# Substitutions at the interface of a two-helix minibinder

## The starting design

The starting design was a 77-residue minibinder that lay with both of its helices against an SMP-30/Gluconolactonase/LRE-like region domain-containing protein from a Euryarchaeota archaeon. All structures and outcomes described here were computed, not measured.

Target sequence: MQELGFNPVRVDKGDSLSVIVGSMGEIMKVDSEGRTVGNFSVPFPSQPTYGTICSGKWIGAWVDRGFKKACMGAIPLDGELDFGRGRDFLRTMGSSASDVLPDSCLWTRDIEGEPMGLTSNGGEITFGVLNTGIYRVDGGANEIWRSPYPQWPELQDFSNVDSIIDMVHTPDGIAIWSESGGVSLVSEDKGAVLRSEVLKLPERVIGVRFDESIGWMLMMSGRYAAMMKEIGSEPWIINLPGPMMDCVNAGDGNWKWTGWRHDGIMEGGSPRILEREDIGVSIIGDRVLTNSGRWRGHAFTE

Starting binder sequence: DDIDEIDFLLERLENLAEEIERLFEEFEDLMENDGDGNSEEFREYRARIFKEIWKAFEEMESVYEMLMEALRELAEE

Predicted complex (target, then binder):
Amino acid sequence: MQELGFNPVRVDKGDSLSVIVGSMGEIMKVDSEGRTVGNFSVPFPSQPTYGTICSGKWIGAWVDRGFKKACMGAIPLDGELDFGRGRDFLRTMGSSASDVLPDSCLWTRDIEGEPMGLTSNGGEITFGVLNTGIYRVDGGANEIWRSPYPQWPELQDFSNVDSIIDMVHTPDGIAIWSESGGVSLVSEDKGAVLRSEVLKLPERVIGVRFDESIGWMLMMSGRYAAMMKEIGSEPWIINLPGPMMDCVNAGDGNWKWTGWRHDGIMEGGSPRILEREDIGVSIIGDRVLTNSGRWRGHAFTE
Amino acid sequence: DDIDEIDFLLERLENLAEEIERLFEEFEDLMENDGDGNSEEFREYRARIFKEIWKAFEEMESVYEMLMEALRELAEE
């Protein structure tokens, strides 16, 4: 088990390869057993805010407000990754810094606002743009459809709509989740709103996970997570020692998770939690990737 | 226990402070890269940066309140 050499913040998971994302914009390929493939690179000197794996490519979305840059790009996973320009180079470019693209991309697309959510299914990519719209594109970034940005009137202040934090494909459509507890289910074929709700939650949502046999896990910014069987069900609030960072089906229809100073499982209808000495970032196979870039066992591994 | 909770809350405050520092660096870069410093595009990016800063400060306030409660309970033991 090798240390990564950078500080991971998330893993964008795929069926055979996944991409580990670092705090300084690092990306590294990893297989389903937690084995790294090749070295990391830094295609752009900002942390990509979203990423998804689509047809052998990692699709990244970047916003760097200092250089007025918002873009999406596709990096093939079947070759070596190259380093892009560093932040010092961008500072020498003046107004031209917004023309600098992430390296290794087969294509890039400027985004006319802040990217808000990114997911993929069936070779197609869905993403949002803050207060602008939801977009579906093919694997070459050609538009398939667009629809309005979700509206959650209870969550708007006078100047802004709520931020999307995650998008998830389900059998019923694309579930679009906002940080303040909004959810909009839209159709795959047109992006038409099928259902829209606002949940009363104790904290901002920082991520969601869906499993067809279990339902939803809403990961929140502080000391809570919420489980629900389906959108529209009463959420069950789980108290945690700190933020949950990732969760997976343990193989038996129960959630298993890792996070800040803790690991957990659902067992007998109740959460069981054990301490860990670090921050678990993601569960890959039987291992936990930690924020220091080290691999550890999960506390509930048999 | 109360000491483990305090240590965790302090770690969270430190991470939030680091995030705020990165956001201010982003704003400094925005100011250096906008020749007018008053364009509509500049104002939109500034608003986004300071909204994120504001959200981070709101979270810090919440963490701080939890920390003060934990410290008060320890002092009363």
């Amino acid at each position: 088990m090798q240390e990564l050499g950078f500080n991971p913040v998330r893993v964008d998971k795929g069926d055979s390869l996944s991409v580990i994302v670092g705090s300084m914009g690092e990306i590294m390929k990893v297989d389903s057993e937690g084995r790294t493939v090749g070295n990391f690179s830094v295609p752009f000197p900002s942390q990509p805010t979203y990423g998804t794996i689509c047809s052998g490519k990692w699709i990244g979305a970047w916003v760097d407000r200092g250089f007025k840059k918002a873009c999406m790009g596709a990096i093939p996973l079947d070759g070596e990754l190259d380093f892009g320009r560093g932040r010092d180079f961008l500072r020498t470019m003046g107004s031209s810094a917004s023309d600098v693209l992430p390296d290794s991309c087969l294509w890039t697309r400027d985004i006319e606002g802040e990217p808000m959510g990114l997911t993929s299914n069936g070779g197609e990519i869905t993403f949002g743009v803050l207060n602008t719209g939801i977009y579906r594109v093919d694997g070459g970034a050609n538009e398939i459809w667009r629809s309005p940005y979700p509206q959650w009137p209870e969550l708007q202040d006078f100047s802004n709509v709520d931020s999307i934090i995650d998008m998830v494909h389900t059998p019923d459509g694309i579930a679009i989740w906002s940080e303040s507890g909004g959810v909009s289910l839209v159709s795959e074929d047109k992006g038409a709103v099928l259902r829209s709700e606002v949940l009363k939650l104790p904290e901002r949502v920082i991520g969601v996970r869906f499993d067809e046999s279990i339902g939803w896990m809403l990961m929140m910014s502080g000391r809570y997570a919420a489980m629900m069987k389906e959108i529209g069900s009463e959420p069950w609030i789980i108290n945690l020692p700190g933020p949950m960072m990732d969760c997976v089906n343990a193989g038996d229809g129960n959630w298993k998770w890792t996070g800040w100073r803790h690991d957990g499982i659902m067992e007998g209808g109740s959460p069981r939690i054990l301490e860990r000495e670090d921050i678990g970032v993601s569960i890959i196979g039987d291992r936990v990737l930690t924020n220091s870039g080290r691999w550890r066992g999960h506390a509930f591994t048999e | 226990d109360d000491i483990d909770e305090i240590d965790f809350l302090l770690e969270r405050l430190e991470n939030l402070a680091e995030e705020i520092e990165r956001l201010f660096e982003e704003f400094e870069d925005l100011m250096e890269n906008d020749g007018d410093g008053n364009s509509e595009e500049f104002r939109e990016y500034r608003a986004r940066i300071f909204k994120e800063i504001w959200k981070a400060f709101e979270e810090m306030e919440s963490v701080y309140e939890m920390l003060m409660e934990a410290l008060r309970e320890l002092a009363e033991e």

Early in helix 1, binder residues F8, R12 and N15 rested on target W260. Farther along, binder E26, D29, L30, N33 and D34 lined the target loop that runs from R65 toward K68, and Y45 met the same stretch from helix 2. Helix 2 also formed a series of salt bridges, pairing binder R48, K55 and E58 with target E114, E179 and R204, respectively.

Each variant was made from, and compared with, the best design so far, called the baseline.

## Around the target's R65 loop

The first variant combined E26→K and L30→M in helix 1. Binder E26 had formed a salt bridge with target R65 and a hydrogen bond to its backbone, despite lying near the acidic D64. Binder L30 had leaned on target K68 and shared a backbone hydrogen bond with G66. The predicted effect on affinity was strongly detrimental. The variant could not be placed reliably on the target. Lysine probably turned the attraction to R65 into repulsion, although the two substitutions were not separated.

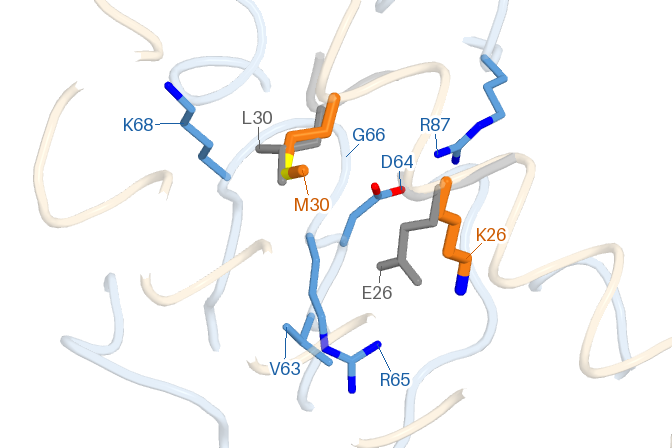
E26→K and L30→M overlaid on the baseline pose near target D64, R65, G66 and K68, with old side chains in gray, new ones in orange and target residues in blue. Here and below, any dashes link polar atoms that lie close in one sampled model; the text follows the consensus of the predictions, so the two can differ.

L30→M was next paired with E59→A, replacing the leucine beside target G66 and K68 and a helix 2 glutamate that only grazed target S221. With these substitutions, the binder was predicted to bind less tightly. M30 rested on G66, but the backbone hydrogen bond and the K68 contact were gone, and A59 made no lasting contact. The losses at position 30 offered the likelier explanation, without excluding a cost at position 59.

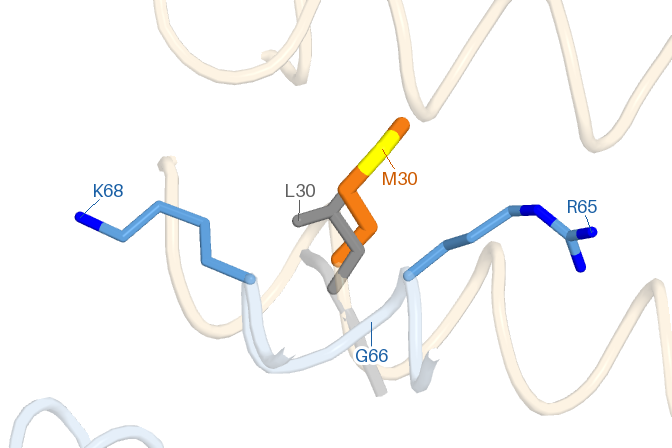
L30→M beside target R65, G66 and K68.

Another variant carried E26→Q and R48→H. Binder E26 had paired with target R65, while binder R48, close to that same arginine, had bridged to target E114 and touched L130. In the prediction, binding worsened greatly. Q26 only brushed R65 and G66, and binder D34 no longer packed against target K68. H48 lay against target R65, E114 and L130 and formed a hydrogen bond to E114. Largely neutral polar groups thus seemed poor replacements for the salt bridges, though the cost could not be divided between them.

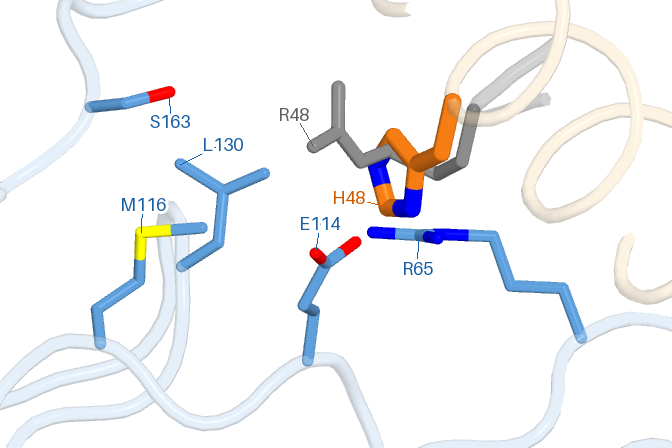
R48→H among target R65, E114, M116, L130 and S163.

Y45→E replaced the helix 2 tyrosine that had lain against target R65 and K68. Its computed effect on binding was judged highly unfavorable. No dependable pose emerged. Although glutamate complements both target residues in charge, this site probably depended on a broad ring, which can support long basic side chains and attract their charges to its face.

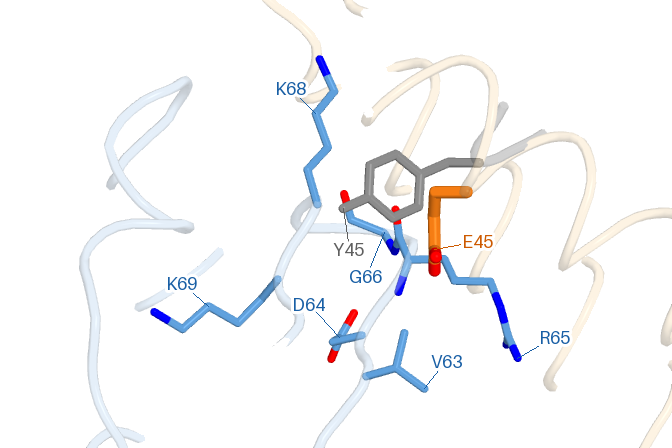
Y45→E overlaid on the baseline pose, with target D64, R65, G66, K68 and K69.

## Along helix 1 and at neighbouring sites

R12→Y replaced a binder arginine that had contacted target P243 and W260 and donated a hydrogen bond to the backbone of S221. Essentially no effect on affinity was expected, and the starting design remained the baseline. Y12 kept the P243 and W260 contacts, settled against target G222 and bonded to that backbone instead. The tyrosine apparently did much the same job without a positive charge.

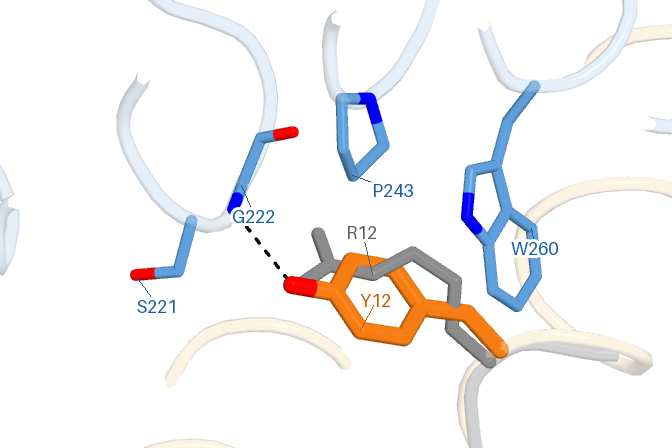
R12→Y near target S221, G222, P243 and W260.

E5→S and E26→R changed a binder glutamate with no stable target contact and the one paired with target R65. With this pair, the modelled binder appeared to bind far less tightly. Its position on the target became uncertain. As with lysine, a positive charge facing R65 was the probable cause, and the nearby target D64 did not seem to compensate.

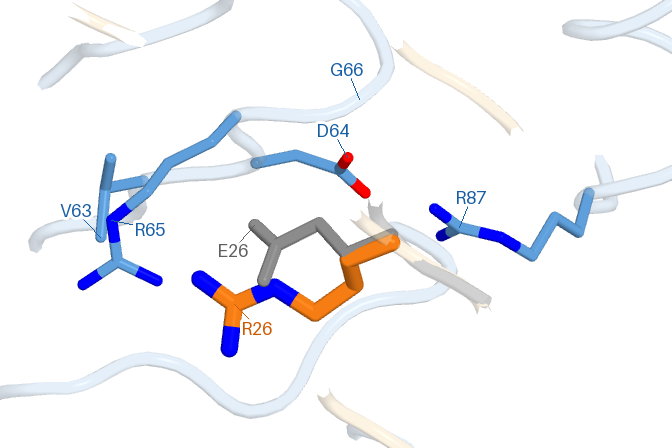
E26→R overlaid on the baseline pose, with target V63, D64, R65, G66 and R87.

F8→N put a small amide in place of the binder ring that had rested on target G242 and W260. Predicted binding improved, and this variant became the baseline. N8 lay against target R261, and binder R12 gained a contact with target G222. A smaller polar residue may have let this part of the helix settle more comfortably, but the contacts alone did not clearly explain the gain.

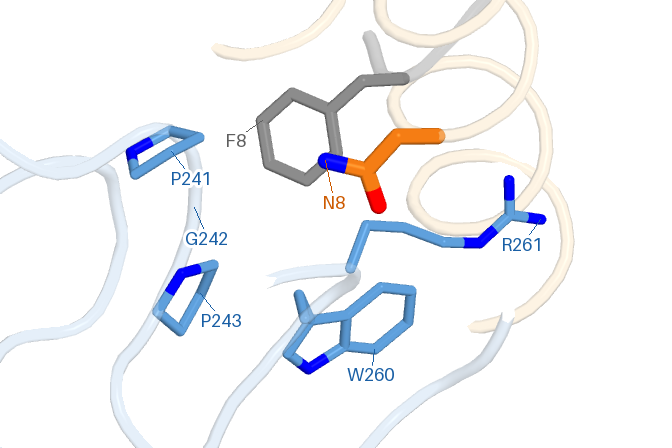
F8→N among target P241, G242, P243, W260 and R261.

On that baseline, N8→D was combined with L9→Q. Binder N8 had touched target R261, whereas L9 had no persistent partner on the target. The computed assessment of binding was unfavorable, so N8 and L9 stayed. D8 did form a salt bridge with R261, but Q9 only skimmed target P241, and binder R12 lost its contact with target G222. The added ion pair may have been too exposed to offset that loss or the removal of a helix-favoring leucine.

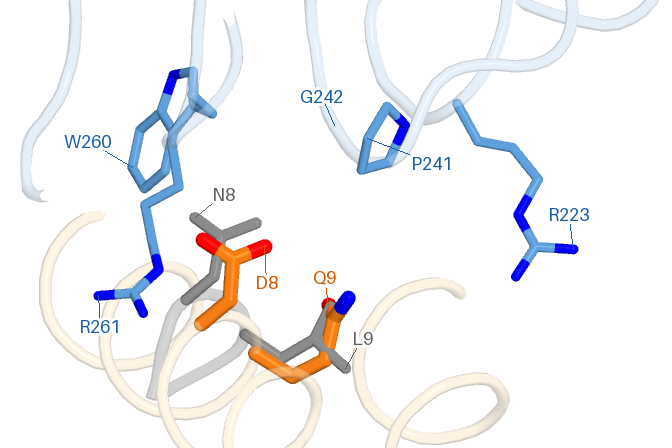
N8→D and L9→Q near target R223, P241, G242, W260 and R261.

D29→S removed a binder carboxylate that had sat against target G66 and F67 and bridged to R87 and R91. The expected effect on affinity was severely detrimental. S29 retained only the G66 contact. Serine was presumably too small to reach F67, and it offered no charge to the target's arginines.

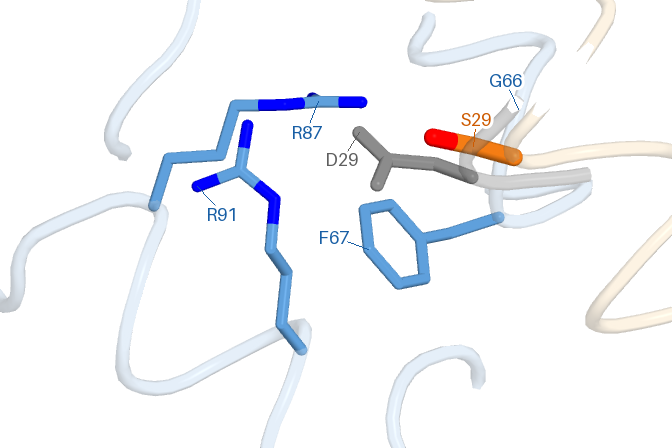
D29→S beside target G66, F67, R87 and R91.

N33→T, late in helix 1, was tested with R48→M in helix 2. Binder N33 had touched target F67, and R48 had paired with target E114 while resting on L130. With both changes, the binder was predicted to hold the target less tightly. T33 kept the F67 contact and bonded to the backbone of target G66, and binder N8 gained a hydrogen bond to the backbone of target P241. M48 fitted against target R65, E114 and L130 but could form no salt bridge, a loss that plausibly outweighed the new hydrogen bonds.

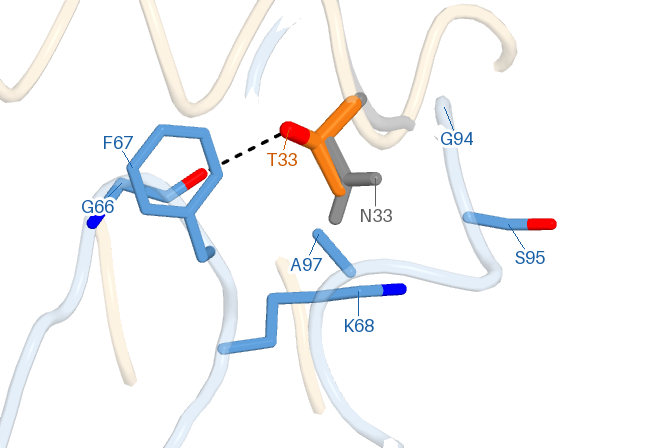
N33→T near target G66, F67, K68 and S95.

E5→Q and E69→R altered a glutamate in each binder helix, neither of which had been in steady contact with the target. Modelled binding improved, and both substitutions joined N8 in the baseline. The binder shifted on the target. Q5 formed a hydrogen bond to target R261 and lay against E277, the backbone of binder D1 bonded to E277, and N8 moved from R261 to target D278. Binder E11 lost a contact with target W260, and D4 traded one acidic target neighbour, E275, for E277. R69 remained without a target partner. The contacts pointed toward Q5, but the binder's less negative overall charge might also have helped.

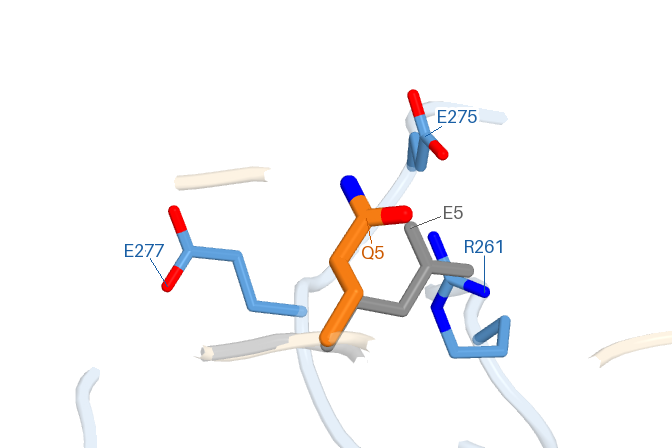
E5→Q with the previous binder overlaid on the new pose, near target R261, E275 and E277.

## Helix 2 and the binder's N-terminal region

D1→G was combined with R48→M. In the shifted pose, the backbone of binder D1 had bonded to target E277, and R48 had held a salt bridge to target E114 and a hydrogen bond to S163. The predicted verdict on binding was strongly unfavorable. No well-defined complex was obtained. Methionine could supply neither polar interaction of R48, which suggested a cause, although glycine might also have loosened the N-terminus.

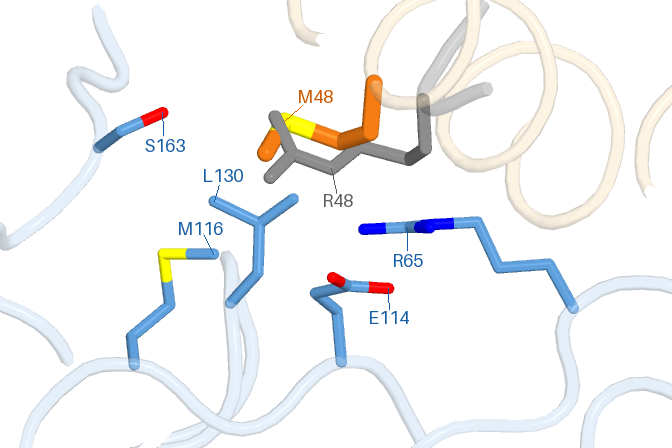
R48→M among target R65, E114, M116, L130 and S163.

K55→E and E58→Y changed adjacent turns of helix 2. Binder K55 had paired with target E179 while lying against the like-charged R204, and binder E58 had paired with R204. The computed effect on affinity was heavily detrimental. The binder had no reliable placement, so new contacts could not be assigned. Both original salt bridges were presumably lost, and any attraction of E55 to R204 may have been offset by repulsion from E179.

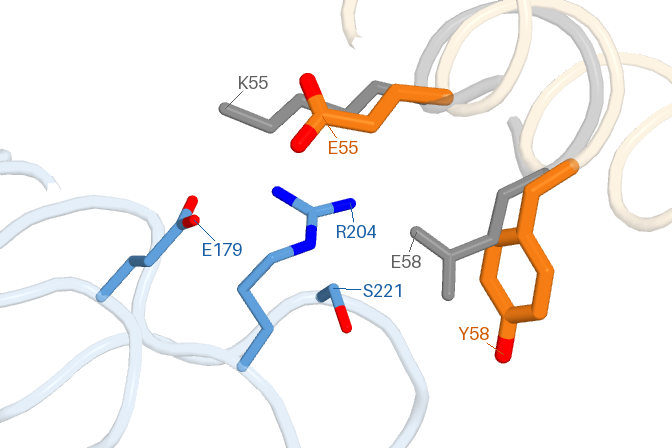
K55→E and E58→Y overlaid on the baseline pose, with target E179, R204 and S221.

R12→F in helix 1 was paired with S62→M in helix 2. Binder R12 by now rested on target I279, and S62 made only glancing contact with target W260. With these substitutions, the binder was predicted to bind more tightly, and both were carried into the baseline. F12 lay against W260 and I279, and M62 against target P243 and W260. Elsewhere, binder R22 moved away from the like-charged target R87 to touch M24 and bond to the backbone of S23, while binder N15 and E19 lost their contacts with S23. Enclosing W260 with nonpolar side chains from both helices was the likely benefit, though neither substitution was tested alone.

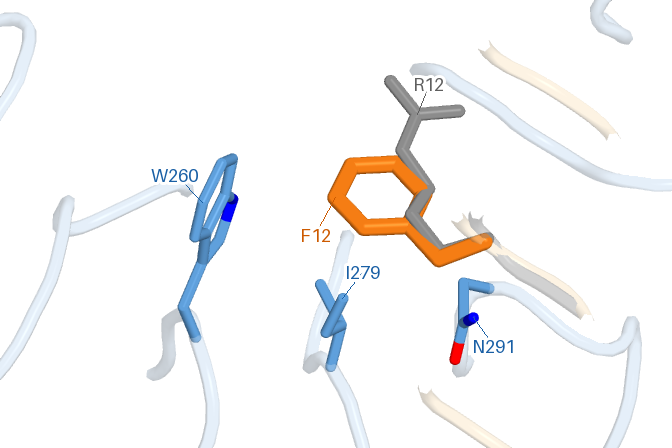
R12→F beside target W260, I279 and N291.

R48→M was then made by itself. The binder arginine had still engaged target E114 and S163, despite its proximity to target R65. Predicted binding worsened sharply, and the baseline was kept. The variant had no trustworthy pose. This result isolated a substitution previously seen only in pairs, and it suggested that the arginine's polar interactions were worth considerably more than relief from the nearby positive charge.

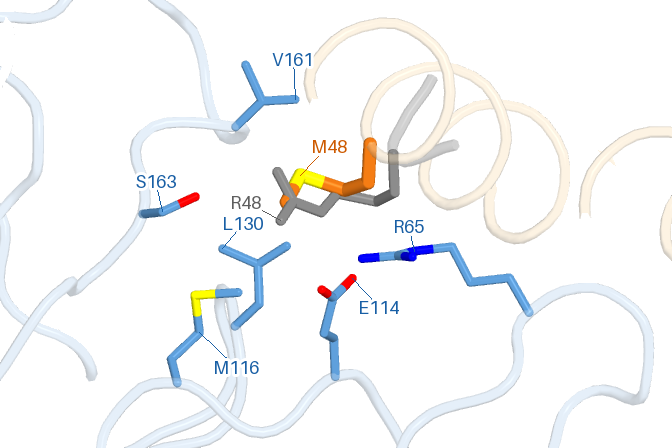
R48→M with target R65, E114, L130, V161 and S163.

## The whole interface

The best design overall carried E5→Q, F8→N, R12→F, S62→M and E69→R. It was predicted to bind far better than the starting design, and its interface was modelled with confidence.

Final binder sequence: DDIDQIDNLLEFLENLAEEIERLFEEFEDLMENDGDGNSEEFREYRARIFKEIWKAFEEMEMVYEMLMRALRELAEE

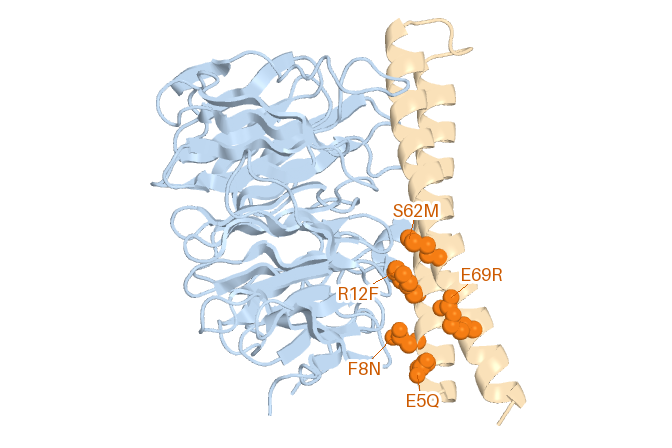
The whole final complex, with the target in pale blue, the binder in pale orange and the side chains that differ from the start as orange spheres.

Around the target's R65 loop, the predictions favored keeping an aromatic ring at binder position 45, an aspartate at 29, and an arginine at 48 to reach target E114 and S163. A single substitution at each was very costly, although D29 was tested before the pose shifted and no longer made its salt bridges in the final complex. The predictions also favored an acid at binder position 26 facing target R65, a base at 55 facing E179 and an acid at 58 facing R204, with leucine at 30 beside K68. Those preferences rested on paired substitutions.

The predicted gains centred on the region around target W260 and R261. There, the favored design placed neutral amides at binder positions 5 and 8, along the polar edge, and large nonpolar side chains at 12 and 62, against target W260, P243 and I279. The predictions argued against a positive charge at binder position 26, against neutralizing or reversing the salt bridges tested here, and against introducing an acid merely because a basic target residue lay nearby.